# Nanobody substitutions against ubiquitin-related modifier 1

The nanobody covered a mixed surface on ubiquitin-related modifier 1 from Pleosporineae: hydrophobic strand residues, a proline-glycine loop, an acidic stretch running into a helix, and the C-terminal tail. Every structure and binding outcome here came from computational prediction, and none was measured in an experiment.

Target sequence: MSDDATIPITIEFSGGLEILFANQKKYNLSLPTKDESGEPATVAFLVRYLCDHIMKDPRKELFVLDDTVRPGILVLINEADWELEGEDKYQVQKDDHIMFVSTLHGG

Starting nanobody: QVKLEESGGGLVQAGGSLRLSCAASERLSGDAIYAWFRQAPGAEREFVAVIVGEYGEPYYADSVKGRFTISRDNAKVTVYLQMNNLKREDTAVYFCAVKVVYEDGGGPTSSYYWGQGTQVTVSS

The predicted pose of the binder on its target:
């Protein structure tokens, strides 16, 4: 089977977000190259994929609000703030390292 | 609007140390995320270090792990970056950034604030 359907990426969680993901801070994923509509996979798709396939905690609202990462979550794409890379519209690339940082609770 | 002021930059020999400070114009919530980024000439701004909330563990870019330490003094609304064993590739303008979450009538929102930057130059 060709690898054209997926790409390898690294996902990292910190600040307490890892609690939503079985307390595992780092994931090596094979991400589908196309989203649900057949368009190139973006960070928006990655976030949905994480919620649907990786997240073990039912409290999805602690990670996602209004179809994007919850306000206050810092997203780093290859050590760049995602706001410099197009935010949730960034097209995920092979070997990307994407990190999500936030606390689950005040304080 | 939160304003951030960086200080402590300068010229230093390779192997030396500097301590950067970032002072916020007002007290921020305990959920605030404090980060340092840097931008070398001709490059994109890149992540250096982050610290989250009162109990959050700091996180560092691989290139600075073991040499840089981020810390926070909530009493003075200041975040620091201690930079040790500086290398020529650490030369950059260093920016403090803060991401703050606010409540509004429709739920939580966030604002992202950047300082003006402070130059760090490491000579061989």
């Amino acid at each position: 089977m060709s690898d054209d359907a997926t790409i390898p990426i690294t996902i990292e969680f910190s600040g307490g977000l890892e609690i939503l993901f079985a307390n595992q801070k780092k994931y090596n994923l094979s991400l589908p190259t196309k989203d649900e509509s057949g368009e190139p996979a973006t960070v928006a798709f990655l976030v949905r994929y994480l919620c649907d396939h990786i997240m073990k905690d039912p409290r999805k609202e602690l990670f996602v609000l209004d179809d994007t990462v919850r306000p206050g979550i810092l997203v780093l794409i290859n050590e760049a703030d995602w706001e410099l890379e197009g935010e949730d519209k960034y097209q995920v690339q092979k070997d990307d390292h994407i990190m999500f940082v936030s606390t689950l609770h005040g304080g | 609007q939160v304003k951030l002021e960086e200080s402590g930059g300068g010229l230093v020999q390779a192997g030396g140390s500097l301590r950067l400070s970032c002072a916020a114009s007002e007290r921020l919530s305990g959920d605030a995320i404090y980060a340092w980024f840097r931008q070398a000439p001709g490059a994109e701004r890149e992540f250096v270090a982050v610290i989250v909330g009162e109990y959050g563990e700091p996180y560092y870019a691989d290139s600075v792990k073991g040499r840089f330490t981020i810390s926070r003094d909530n009493a003075k609304v200041t975040v620091y970056l201690q930079m040790n064993n500086l290398k020529r590739e650490d030369t950059a303008v260093y920016f403090c950034a803060v991401k703050v979450v606010y409540e509004d009538g429709g739920g939580p929102t966030s604002s992202y604030y950047w300082g003006q930057g402070t130059q760090v130059t490491v000579s061989s």

Numbering runs sequentially along each chain and follows no antibody scheme. Each candidate was built on and compared with the reference, the best design up to that point.

## K99L, T109S and S110N

In the binder's CDR3, Lys99 touched target Gly72 and hydrogen-bonded to the Ile73 backbone. Ser110 rested on target Pro71, which Thr109 only grazed.

Predicted affinity rose, and this candidate became the reference. Leu99 gave up the hydrogen bond but reached target Leu74, while Asn110 bonded to the target's Gly72 backbone. Either could have helped, and Ser109 remained peripheral.

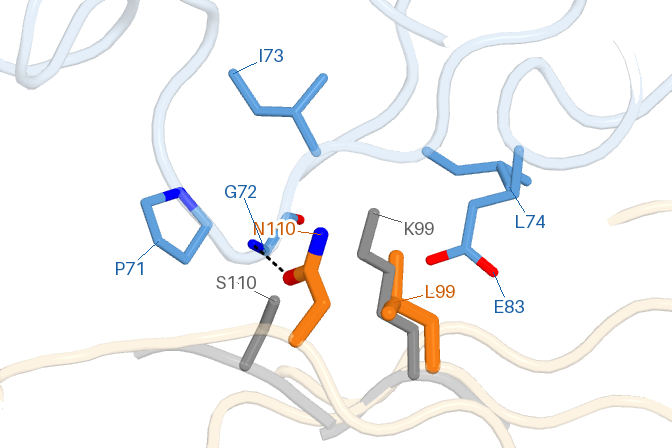
K99L and S110N near target Pro71, Gly72 and Leu74, with old side chains gray, new ones orange and target residues blue. These views use one predicted model apiece and draw its polar contacts as dashes; the text goes by what most predictions agree on, which may be fewer bonds.

## G30S, L99M and V100E

Binder Leu99 lay against target Gly72 and Leu74, Gly30 brushed target Gly107, and Val100 had no stable partner.

Computed binding was essentially unchanged, so the reference stayed. The new methionine kept leucine's contacts and added target Ile73, suggesting that either hydrophobic side chain fitted. Ser30 and Glu100 made no lasting contact.

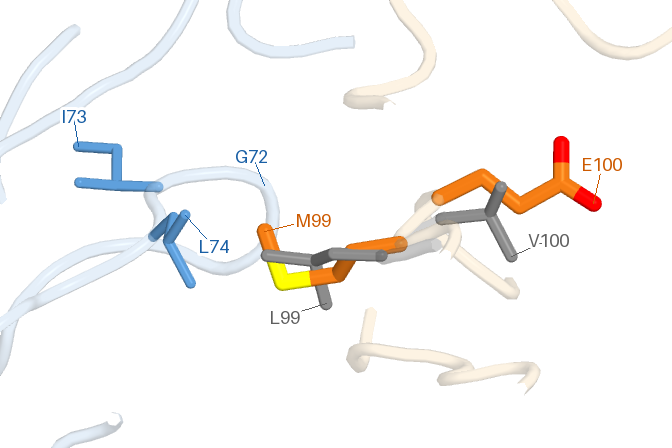
L99M and V100E with target Gly72, Ile73 and Leu74.

## I33A and P108L

Binder Ile33, in CDR1, touched target Leu74, and Pro108 met target Leu65 and Pro71.

The result was a predicted loss. Leu108 kept proline's partners, but Ala33 touched target Thr103 instead, and binder Leu99 also left Leu74. Reduced packing or a looser CDR3 may have been responsible.

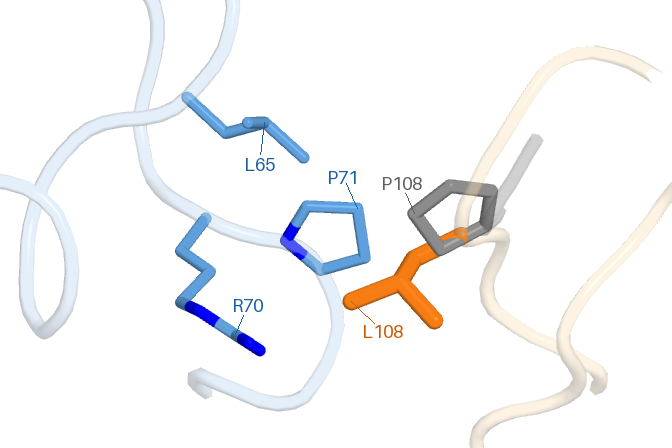
P108L beside target Leu65, Arg70 and Pro71.

## P108A and N110G

Binder Pro108 and Asn110 both contacted target Pro71. Pro108 also touched target Leu65, and Asn110 bonded to the Gly72 backbone.

Computed binding went down. Ala108 and Gly110 only skimmed the target loop, and the hydrogen bond disappeared. The smaller, more flexible residues probably held this loop less well.

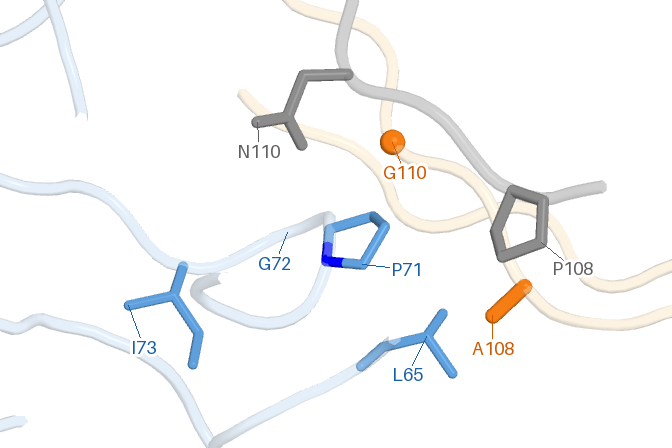
P108A and N110G near target Leu65, Pro71 and Gly72.

## D31I and E54A

Both binder residues lightly touched the target's tail: Asp31 at Thr103 and His105 through Gly107, and Glu54 at Gly107.

Predicted affinity fell sharply. Ile31 settled against target Thr103, and Ala54 grazed Gly106. Polar groups may suit this exposed tail better, but the contacts did not explain so large a drop.

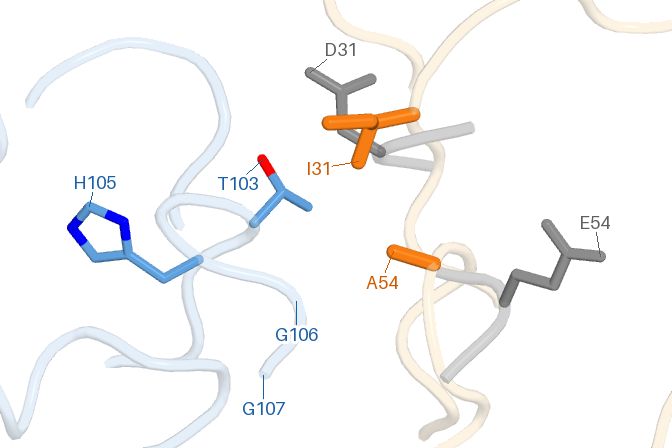
D31I and E54A by target Thr103, His105, Gly106 and Gly107.

## Y59W and Y112M

Binder Tyr59, in CDR2, hydrogen-bonded to target Glu12 and touched Met99. Tyr112 leaned on target Glu83.

This pair brought a predicted loss. Trp59 added target Leu76 but lost the hydrogen bond, and Met112 left Glu83 for a faint contact with Leu74. Methionine was plausibly a poor match for the acidic patch.

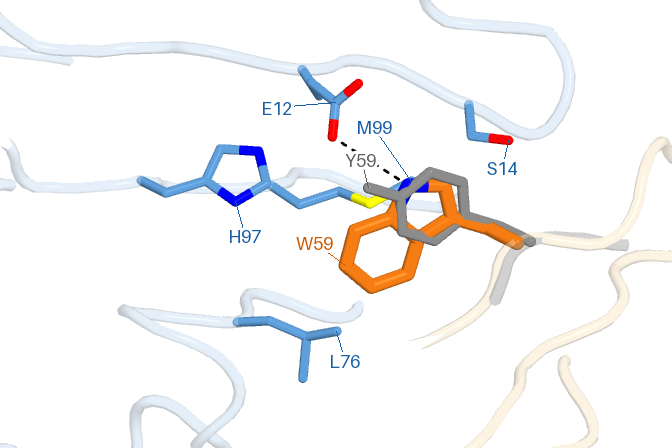
Y59W among target Glu12, Leu76 and Met99.

## D31V and Y112H

Binder Asp31 lay loosely along the target's tail, and Tyr112 contacted target Glu83.

Computed binding went down. His112 kept Glu83 and gained a hydrogen bond to target Asp81, whereas Val31 lost touch with the tail. The cost may therefore have come from position 31, though the two were not tested separately.

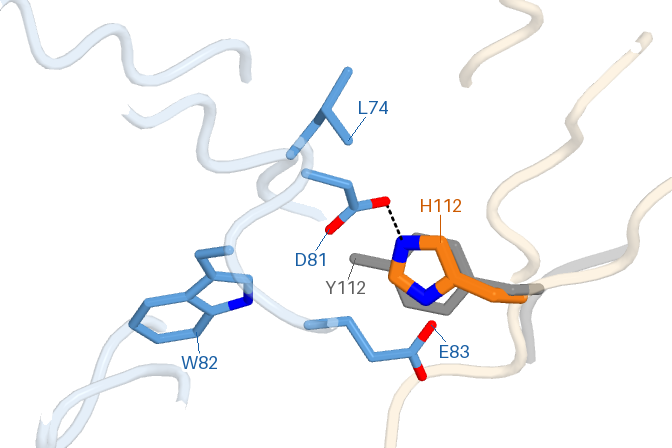
Y112H beside target Asp81 and Glu83.

## Y102P and Y112R

Binder Tyr102 had no consistent contact, while Tyr112 sat against target Glu83.

A predicted gain made this the new reference. Arg112 formed salt bridges with target Asp81 and Glu83, and Pro102 and binder Ser111 both met target Pro71. Arginine's broad, positively charged tip can span neighboring carboxylates, and proline may have stiffened CDR3.

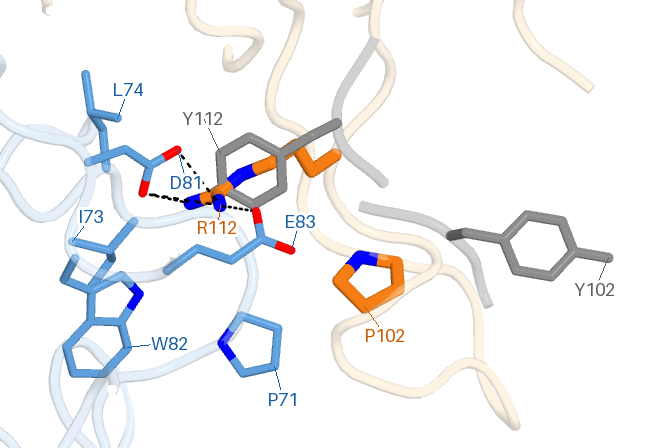
Y112R and Y102P with target Pro71, Asp81 and Glu83.

## G30S, D31F and Y59W

Binder Asp31 now hydrogen-bonded to target His105 and, through a backbone atom, to Thr103. Gly30 brushed the same residues, and Tyr59 touched target Met99.

Predicted affinity fell. Phe31 retained both neighbors without the hydrogen bonds, a likely cost. Ser30 lost contact, and Trp59 touched target Glu12 and Met99.

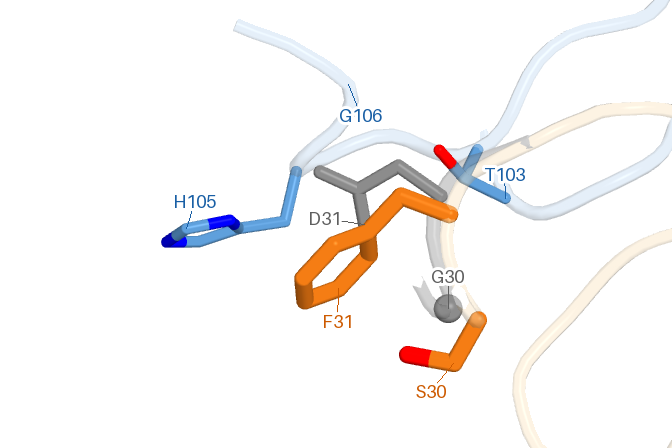
D31F and G30S near target Thr103, His105 and Gly106.

## I33A, L99K and P102E

Binder Ile33 touched target Val101 and Ser102, binder Leu99 met target Gly72 and Leu74, and Pro102 met target Pro71.

The predicted loss was large. The model could not place the nanobody reliably, so no new contacts could be read. Removing three nonpolar contacts while introducing two charges may have undermined the interface.

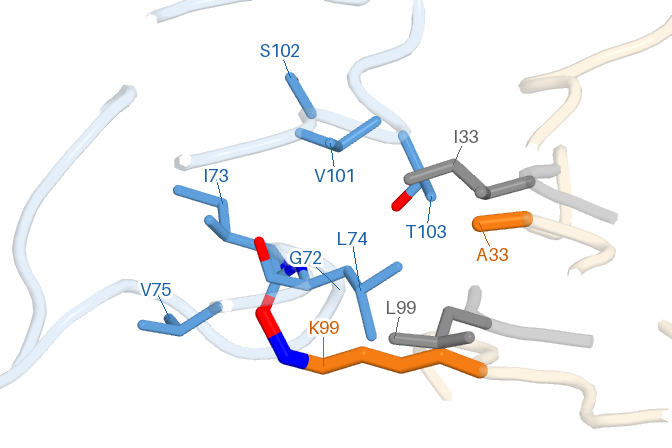
L99K and I33A with target Gly72, Leu74, Val101 and Ser102.

## G30D and S111K

Binder Gly30 skimmed target Thr103 and His105, and Ser111 rested on target Pro71.

Computed binding went down. Neither Asp30 nor Lys111 found a stable partner, although binder Tyr59 regained its bond to target Glu12. Lysine was perhaps too long to sit against the loop.

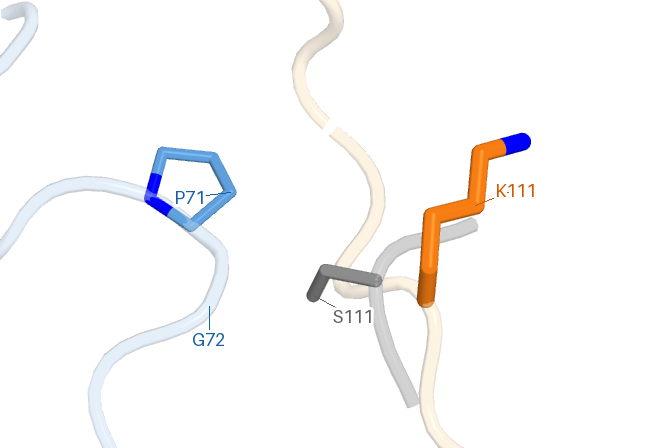
S111K by target Pro71 and Gly72.

## P102I and R112Y

Binder Pro102 contacted target Pro71, and Arg112 bridged target Asp81 and Glu83.

Predicted affinity fell. Ile102 lost contact, as did binder Ser111, and Tyr112 merely touched Glu83. This near reversal supported the value of the proline and arginine together, without separating their contributions.

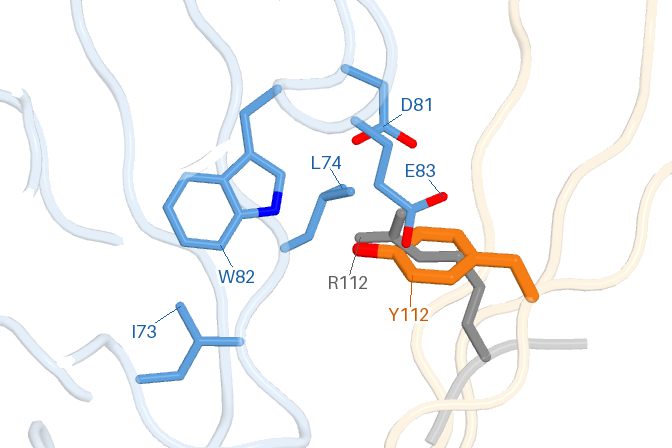
R112Y beside target Asp81, Trp82 and Glu83.

## D31N and S111Q

Binder Asp31 held hydrogen bonds to target Thr103 and His105, while Ser111 touched target Pro71.

The candidate showed a predicted loss. Asn31 stayed on the tail without those bonds, hinting that the carboxylate mattered. Gln111 and binder Pro102 both lost Pro71, offering a second explanation.

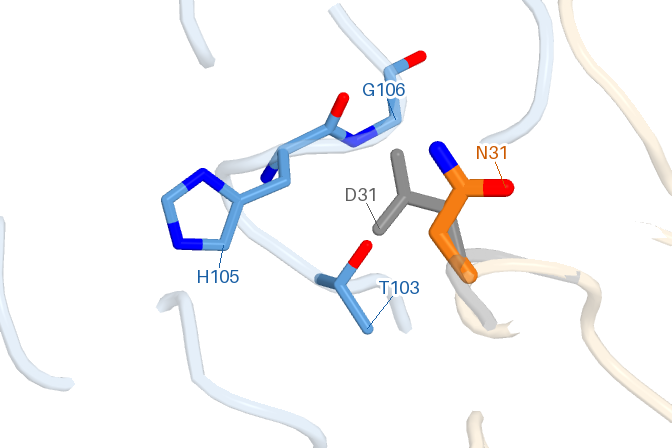
D31N near target Thr103, His105 and Gly106.

## Y59P and S111D

Binder Tyr59 lay against target Met99, and Ser111 against target Pro71.

Computed binding went up, and both substitutions entered the reference. Pro59 kept its Met99 contact, while Asp111 touched target Pro71 and Gly72 and bonded to the Gly72 backbone. Binder Pro108 also reached target Trp82. A better anchored CDR3 may have outweighed a lost salt bridge between binder Glu57 and target Lys25.

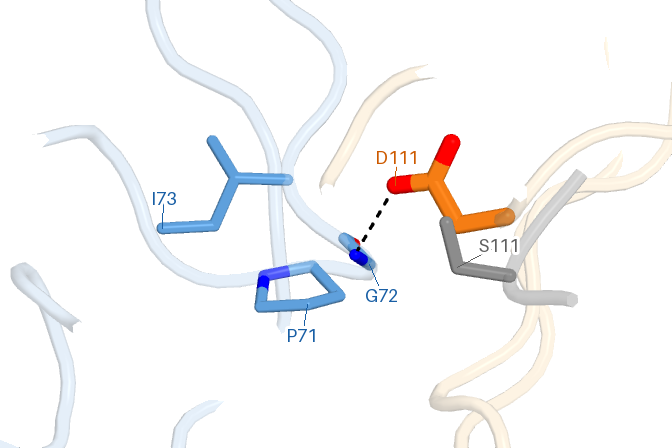
S111D beside target Pro71, Gly72 and Ile73.

## V101W and P102V

Binder Val101 grazed target Arg70, Pro71 and Gly72, and Pro102 sat firmly against Pro71.

Predicted affinity held about level, and the reference was retained. Trp101 reached target Leu62, Arg70 and His105, but Val102 only brushed Pro71. The two effects may have canceled.

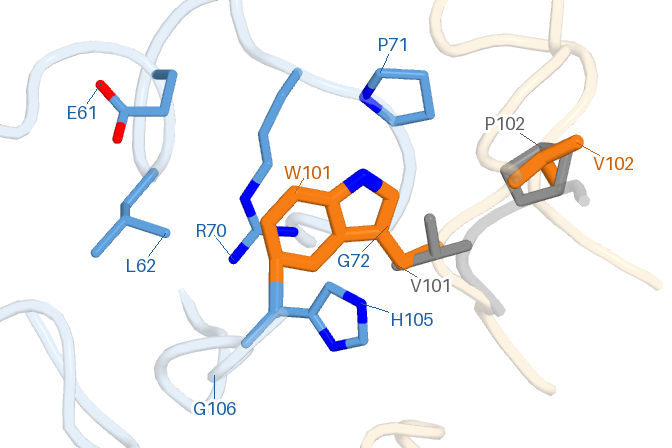
V101W and P102V near target Leu62, Arg70, Pro71 and His105.

## Y55D and V100E

Binder Tyr55 lightly touched target Gly15, as Val100 did target Gly72.

Computed binding went down. Asp55 lost contact and Glu100 stayed marginal. Elsewhere, binder Asp111 lost its hydrogen bond and Pro108 left target Trp82. Extra negative charge may have unsettled CDR3, although V100E had appeared earlier in a neutral candidate.

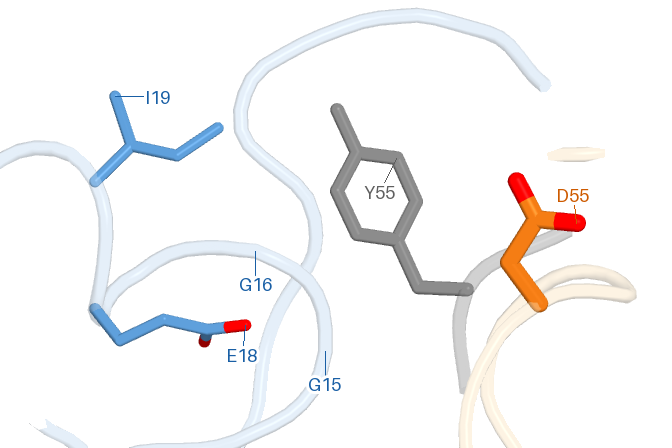
Y55D near target Gly15, Gly16 and Glu18.

## I33M, D111N and R112S

Binder Ile33 touched target Ser102, Asp111 gripped target Pro71 and Gly72, and Arg112 paired with target Asp81 and Glu83.

Predicted affinity fell steeply. Met33 added target Val101, but Asn111 and Ser112 both disengaged. Losing the backbone hydrogen bond and salt bridges together was the likeliest cause.

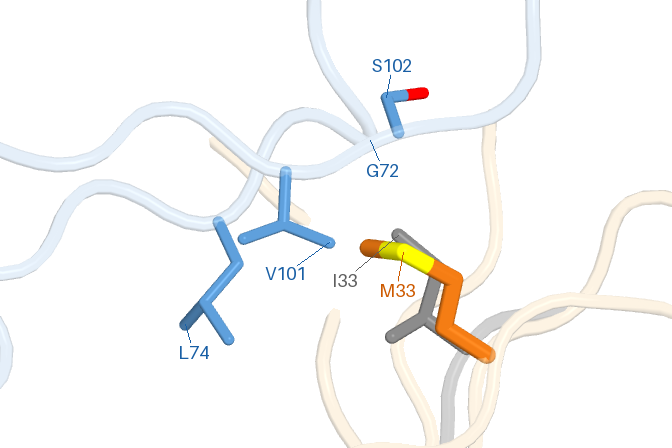
I33M with target Leu74, Val101 and Ser102.

## What the predictions favored

The best design was the Y59P and S111D candidate, which also carried K99L, Y102P, T109S, S110N and Y112R. Its modelled interface was confident, and its predicted binding was far better than at the start.

Final nanobody: QVKLEESGGGLVQAGGSLRLSCAASERLSGDAIYAWFRQAPGAEREFVAVIVGEYGEPPYADSVKGRFTISRDNAKVTVYLQMNNLKREDTAVYFCAVLVVPEDGGGPSNDRYWGQGTQVTVSS

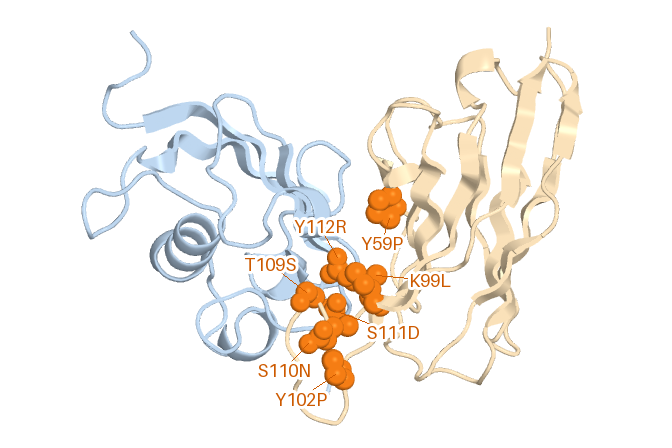
The whole final complex, with the target pale blue, the binder pale orange and side chains that differ from the start as orange spheres.

Substitutions were always tested in groups, so single-position preferences remain inferences. The predictions favored nonpolar binder residues over the target's strands: Leu99 (or methionine) and Val50 on Leu74, and Pro59 on target Met99. Framework Phe37 and Phe47, never varied, covered target Leu76.

Around that core, the target rewarded specific partners: arginine at binder 112 for Asp81 and Glu83, aspartate at 111 and proline at 102 for the Pro71–Gly72 loop, proline at 108 near Trp82, and aspartate at 31 for the tail. The predictions argued against replacing binder Asp31, shrinking Ile33, placing long side chains at 111, or giving up the positive charge at 112.